# Fitting a minibinder to a MerR family regulator

The binder covers two helices and their connecting loop on a MerR family transcriptional regulator from Dyadobacter. This surface mixes leucines and isoleucines with charged side chains.

Target sequence: MENDQLIAIEVFCTNYNVEYAFVESLQEHDLIDTVIVDNTRFLQIPQLHRIERIIRLHHDLDINLEGIEAIQSLLGRIEHLDREIASLRNRLRFYETGL

Starting binder, 78 residues: MKKSFKKFELSEDTKEALEDLLEVLQALLGVSLEDLKSDEEVKEFVKKAFIKFGGFFNPDKAERFIEAFKKYLKEKRQ

Computed backbone of the complex, before any changes:
């Protein structure tokens, strides 16, 4: 990772007025990715939109971290099932066309 | 973004987060938002969401979700 792509969690917390413990909780729930450099944790700047989405759910919509985790898990399952359905439909079309 | 004097506003990022939540709620409750045509039906949807999934919300809360949801429906109807 290039240094231009990283922001220290402490700097992020100061700039966004967010508690450090909250960001650590996000990492503990696997909701965000962090990078460790010399025993210091950094956020990846391109991933800040994901953190902002989580902040919107939590602060603007009153969803707790367990709810955010459930939302992301269920959306992922829906997307997976949609892909499986599309794959099966494409294979079915091939059978109908090729036979 | 606490302690702002600004009233709660529905930004694009907040709309996308709300849409994620609403997609999950529609799936879990078996109700499409398109079928919510009256204020009474909207109120029933919210009640069911809190009865069944209130554990996903911060304690003592869903006022911000309700306010955001109402704004979202108004924007979508236009």
């Amino acid at each position: 990772m290039e240094n231009d792509q990283l922001i220290a969690i402490e700097v992020f917390c100061t700039n966004y007025n967010v508690e450090y413990a909250f960001v650590e909780s996000l990492q503990e729930h696997d909701l965000i990715d962090t990078v460790i450099v010399d025993n210091t944790r950094f956020l990846q700047i391109p991933q800040l939109h994901r953190i902002e989405r989580i902040i919107r759910l939590h602060h603007d919509l009153d969803i707790n971290l367990e709810g955010i985790e459930a939302i992301q898990s269920l959306l992922g399952r829906i997307e997976h099932l949609d892909r499986e359905i599309a794959s099966l439909r494409n294979r079915l079309r091939f059978y109908e066309t090729g036979l | 973004m606490k302690k702002s004097f600004k009233k709660f506003e529905l930004s694009e990022d907040t709309k996308e987060a709300l849409e994620d939540l609403l997609e999950v709620l529609q799936a879990l409750l078996g109700v499409s938002l398109e079928d919510l045509k009256s204020d009474e039906e909207v109120k029933e949807f919210v009640k069911k969401a809190f009865i069944k999934f209130g554990g996903f919300f911060n304690p003592d809360k869903a006022e911000r979700f309700i306010e955001a949801f109402k704004k979202y429906l108004k924007e979508k109807r236009q």

Every structure and outcome here is a computer's prediction, not a measurement. Each round mutates the incumbent, the best design so far. Residues belong to the binder unless marked as the target's.

## Round 1

D13 touches target R56 near the like-charged target E52, and A17 lies against target R53, R56 and L57. What do D13E and A17T do?

Result: The modelled interface deteriorates, leaving no reliable placement. Added bulk may crowd the target helix.

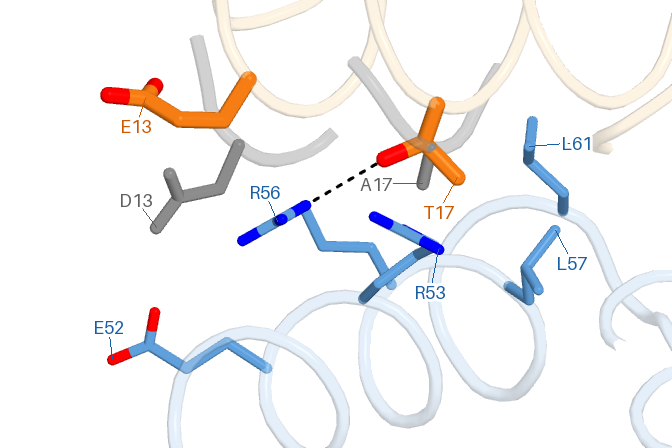
A17T and D13E near target E52, R53, R56 and L57, with old side chains gray, new ones orange and target residues blue. Here and below, any dashes link polar atoms that lie close in one sampled model; the description keeps to bonds found in a majority of the models.

## Round 2

D13S removes the charge beside target E52, while E23K reverses one touching target L75. How does the pair fare?

Result: It is a predicted gain, and both mutations carry forward. S13 meets target E52 and R56, and K23 adds target I78. Reduced repulsion may contribute.

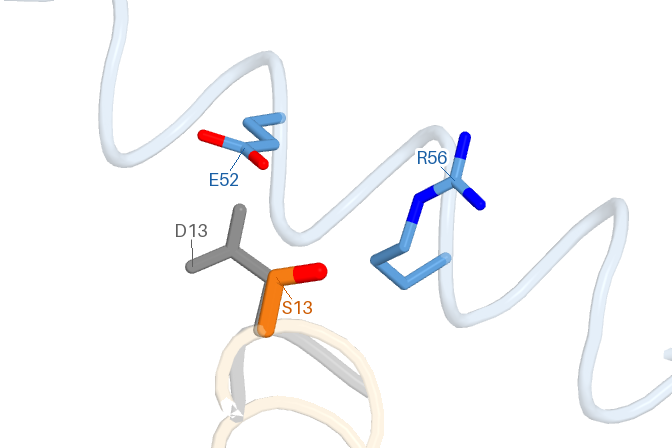
D13S beside target E52 and R56.

## Round 3

E16 forms a salt bridge with target R53. R64 forms one with target D62 and hydrogen-bonds to target H59's backbone. A62 has no steady contact. What follows E16D, A62G and R64Y?

Result: Superior by the score, this becomes the incumbent. D16 meets target R56, Y64 grazes target D60 and L61, and G62 remains uninvolved. S13 and the T14 backbone gain hydrogen bonds to target D60, perhaps outweighing backbone bonds lost at F57 and N58.

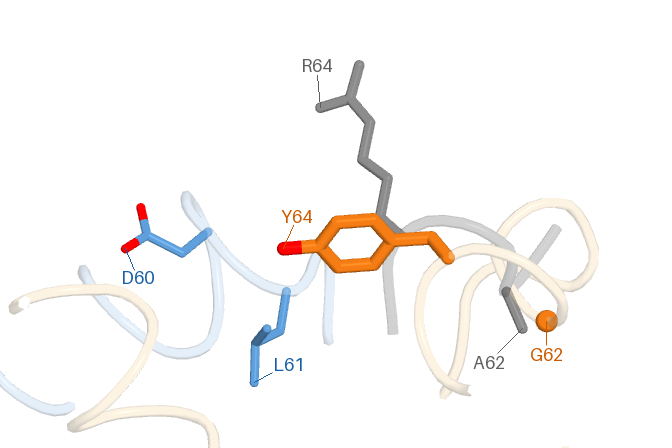
R64Y and A62G with target D60 and L61.

## Round 4

L18 rests on target L61, and F57 on target I63. What happens with L18A and F57Y?

Result: A large predicted loss follows, with no dependable pose. Shortening leucine and adding a hydroxyl may both spoil hydrophobic packing.

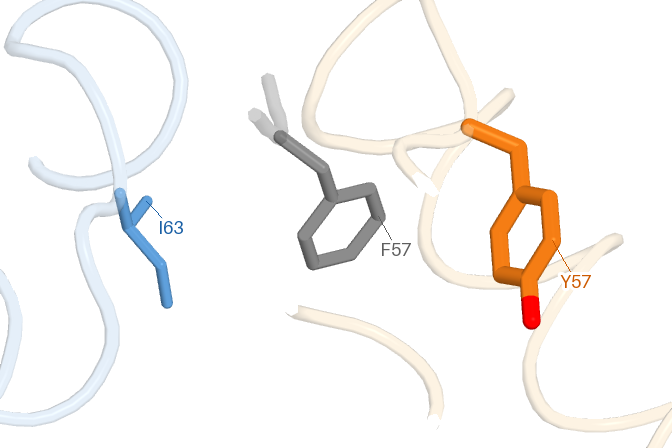
F57Y beside target I63.

## Round 5

L18 and F65 contact target L61, which Y64 only brushes. How do L18Q, Y64D and F65W compare?

Result: The variant is far inferior by the score, its placement uncertain. Polar groups and a larger ring probably suit this leucine's surroundings poorly.

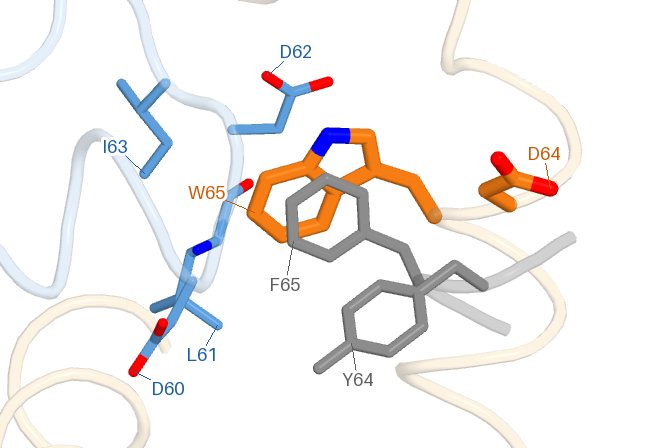
F65W and Y64D near target D60, L61, D62 and I63.

## Round 6

D20 pairs with the charge of target R53, and F56 covers target E66, G67 and A70. What comes of D20N and F56L?

Result: They are predicted to impair binding severely, and no clear pose emerges. Losing the charge, the flat ring or both could be responsible.

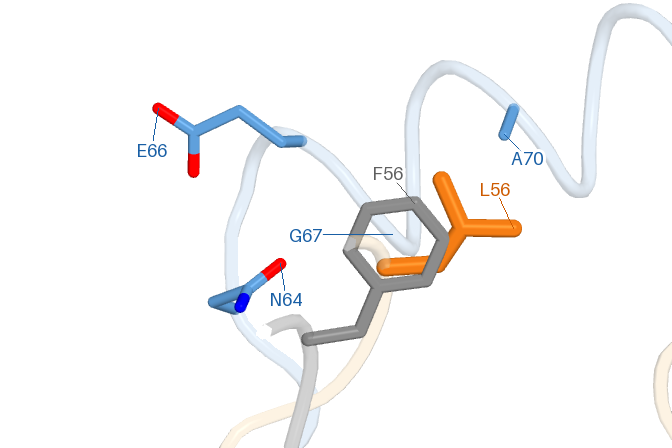
F56L with target N64, E66, G67 and A70.

## Round 7

S13 hydrogen-bonds to target D60, and Y64 skims target D60 and L61. What do S13F and Y64F change?

Result: The modelled interface deteriorates sharply. F13 touches target R56 and F64 target L61, but position 13 and the T14 backbone lose their bonds to target D60, a plausible cause.

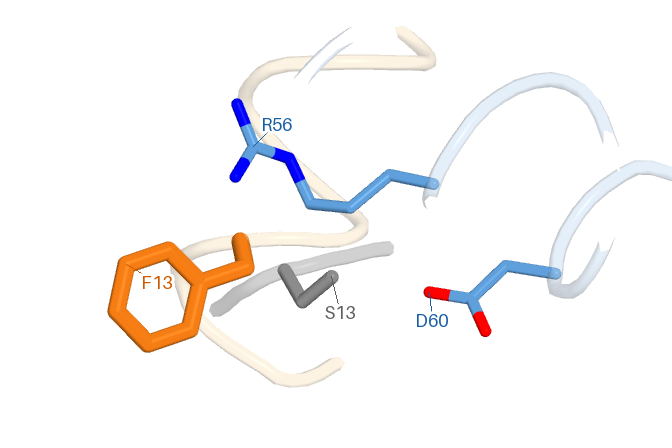
S13F near target R56 and D60.

## Round 8

D16 leans on target R56, and F56 on target E66, G67 and A70. What if D16E accompanies F56L?

Result: The predicted loss is large, the pose unresolved. F56L recurs from round 6, casting suspicion on ring removal without isolating it.

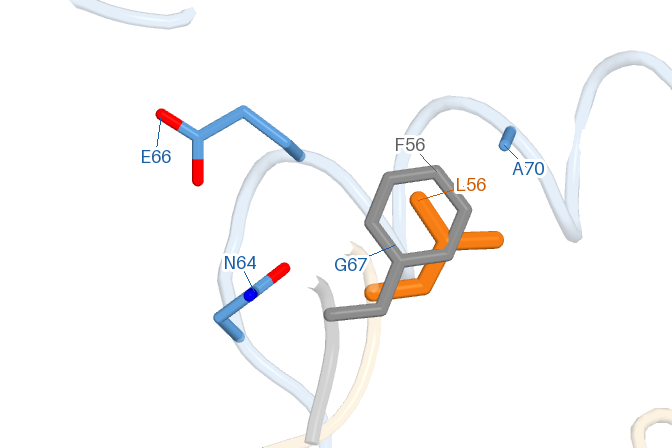
F56L beside target N64, E66, G67 and A70.

## Round 9

A17 contacts target R56, L57 and L61, F56 and F57 cover target G67 and I63 respectively, and Y64 grazes target D60. How do A17S, F56T, F57L and Y64E fare?

Result: They are far inferior by the score and yield no reliable complex. Removing three aromatic rings probably strips away useful packing surface.

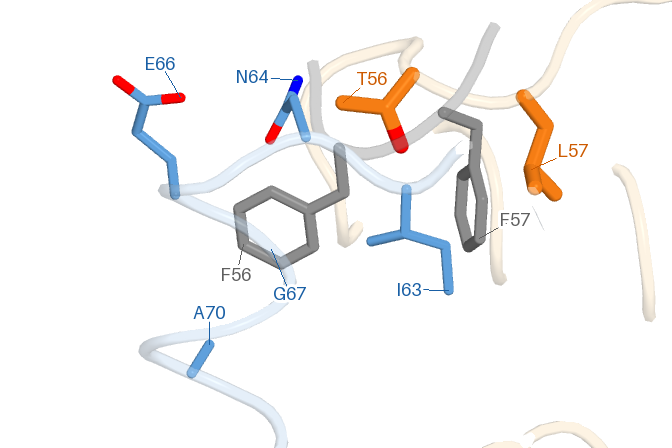
F56T and F57L with target I63, N64, G67 and A70.

## Round 10

L21 sits against target L61 and I63, L28 against target L74, and F57 against target I63. What follows L21E, L28F and F57L?

Result: Predicted binding is greatly impaired, with no settled placement. Burying glutamate among hydrophobic residues is one likely cost.

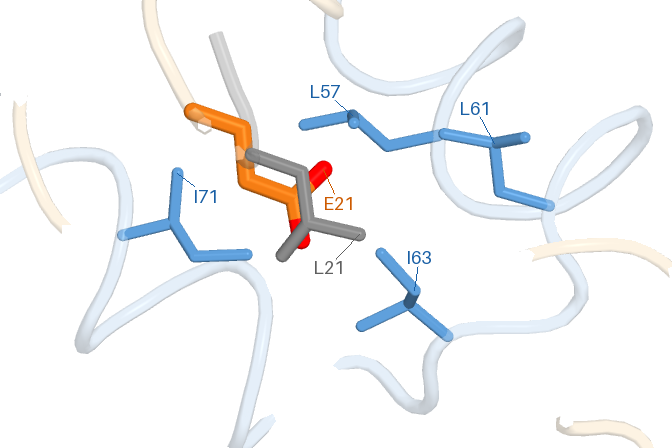
L21E among target L57, L61, I63 and I71.

## Round 11

L18 and F65 share target L61, while F56 lies over target E66, G67 and A70. What do L18M, F56Y and F65L bring?

Result: They bring a predicted loss. All three keep those partners, and Y56 retains a backbone bond to target N64, so the contacts explain little.

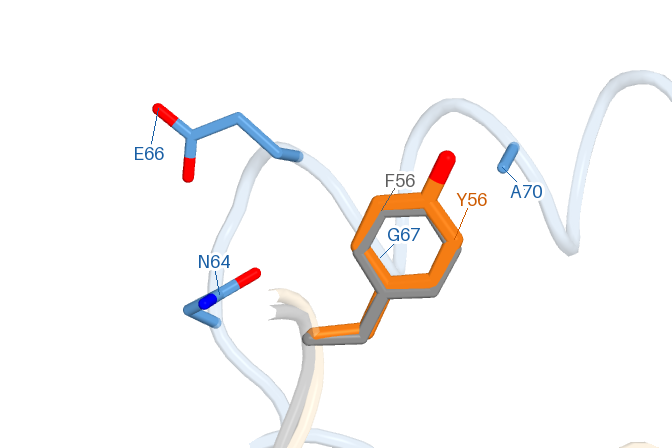
F56Y with target N64, E66, G67 and A70.

## Round 12

S13, D20 and N58 make polar contacts with target D60, R53 and D62 respectively, and L18 touches target L61. How about S13E, L18M, D20F and N58Q?

Result: The modelled interface deteriorates greatly, leaving the pose in doubt. F20 cannot form a salt bridge, and E13 may repel nearby acids.

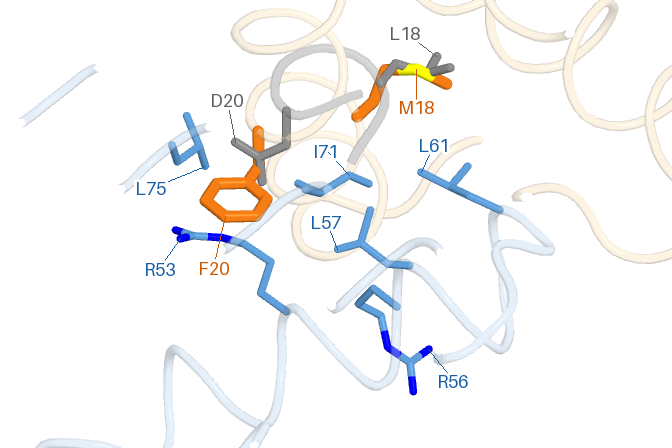
D20F and L18M near target R53, R56, L61 and L75.

## Round 13

S11 brushes target D60, A17 and F65 meet target L61, and F56 covers target G67. What happens with S11Y, A17K, F56L and F65Y?

Result: This is a large predicted loss without a trustworthy pose. Lysine may not fit alanine's space, and the ring at 56 is again missing.

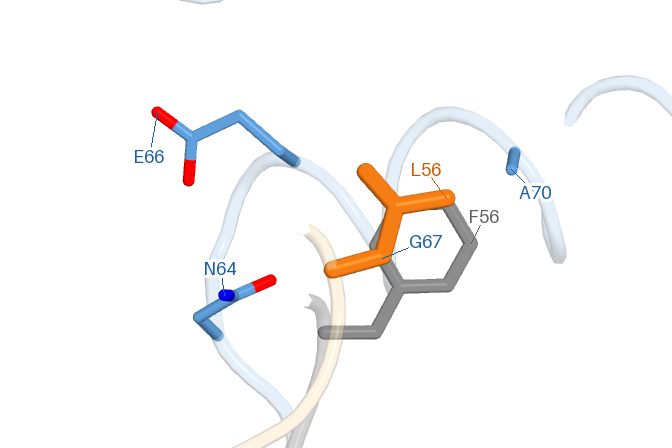
F56L near target N64, E66, G67 and A70.

## Round 14

D16 touches target R56 and L28 target L74, while L33 and E44 lack steady contacts. What do D16L, L28E, L33E and E44D do?

Result: They are predicted to improve binding, and all enter the incumbent. Their partners are unchanged, but D20 gains a salt bridge to target R56. Removing the acid at 16 may free that arginine, though no mutation is isolated.

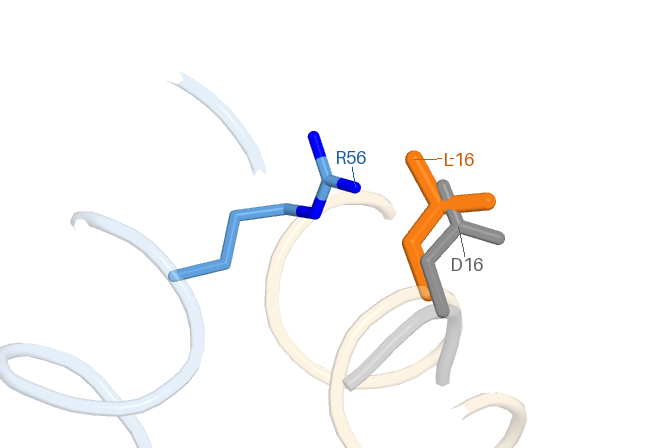
D16L beside target R56.

## Round 15

F53 has no steady partner, and K61 rests against target D62. How do F53M and K61S compare?

Result: The pair is inferior by the score. M53 grazes target I63 and I71, and S61 hydrogen-bonds to target D62. Losing a positive charge near that acid may outweigh the new bond.

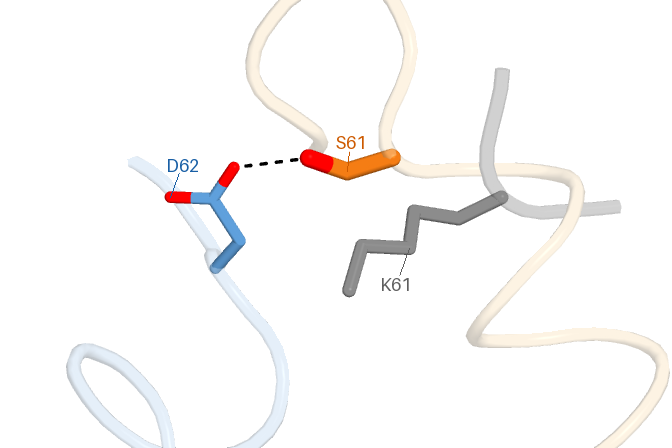
K61S beside target D62.

## Round 16

S13 bonds to target D60, L21 and F57 both meet target I63, and E28 touches target L74. What follows S13L, L21V, E28A and F57Y?

Result: A large predicted loss leaves no convincing placement. L13 cannot supply serine's hydrogen bond, and packing around target I63 may also suffer.

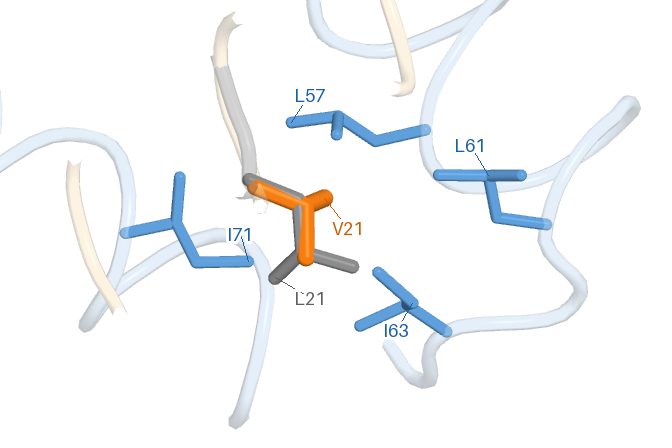
L21V with target L57, L61, I63 and I71.

## Round 17

M1 makes no steady contact, while L21 engages target L61 and I63. What comes of M1N and L21I?

Result: The modelled interface deteriorates. N1 stays uninvolved, and I21 touches target L57, I63 and I71 but leaves target L61. Branching nearer the backbone may fit less well here.

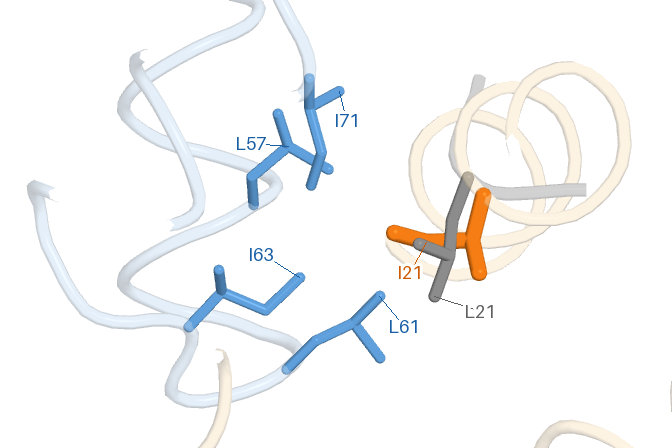
L21I among target L57, L61, I63 and I71.

## Round 18

F57 lies on target I63, whereas E40 and K47 have no steady partners. How do E40K, K47E and F57V fare?

Result: They are predicted to impair binding greatly. V57 only skims target L61, D62 and I63, suggesting that valine is too short. The reversed charges still lack steady contacts but could act indirectly.

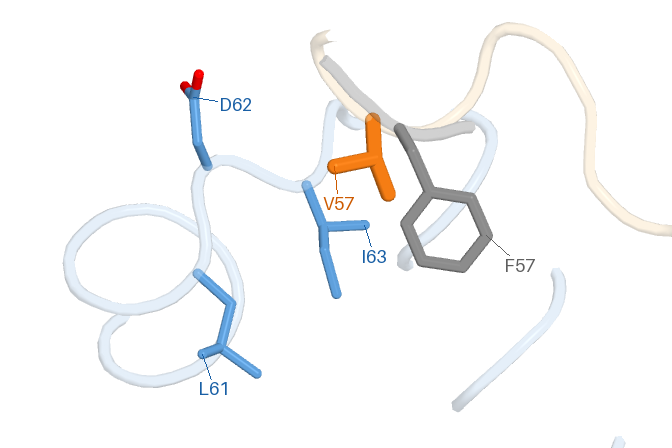
F57V near target L61, D62 and I63.

## The resulting design

The round 14 design is the best overall, far superior to the start by the score and with a confidently predicted interface. It carries D13S, E16L, E23K, L28E, L33E, E44D, A62G and R64Y.

Final sequence: MKKSFKKFELSESTKLALEDLLKVLQAELGVSEEDLKSDEEVKDFVKKAFIKFGGFFNPDKGEYFIEAFKKYLKEKRQ

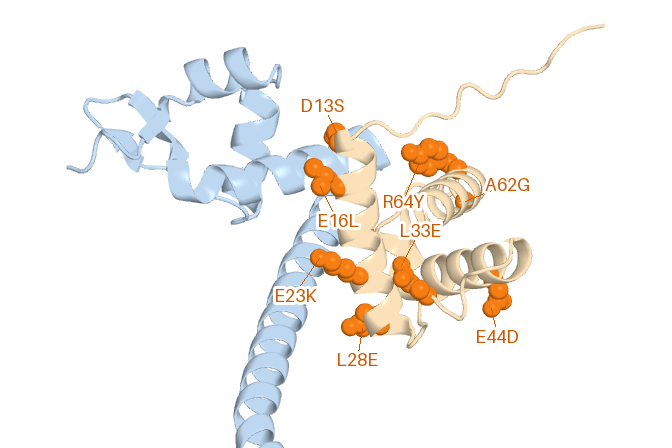
The final complex, with the target pale blue, the binder pale orange and side chains that differ from the start as orange spheres.

## What this target wants

Because mutations come in groups, single-position preferences are inferences. The predictions favor a hydrophobic centre: small A17 with L18, L21 and F65 around target L61, and V24 against target I71, L74 and L75. They also favor keeping phenylalanine at 56, over target G67 and A70, and at 57, on target I63.

Around that centre, they favor a small hydrogen-bonding residue at 13 joining T14 at target D60, and an acid at 20 for target R53 and R56. N58 and K61 meet target D62, while the backbone at 55 and 56 bonds to target N64. Positions 16, 23, 28 and 64 accept some change.

The predictions disfavor variants that enlarge 13 or 17, put polar groups at 18 or 21, remove the charge at 20, or replace either ring at 56 and 57, even with tyrosine.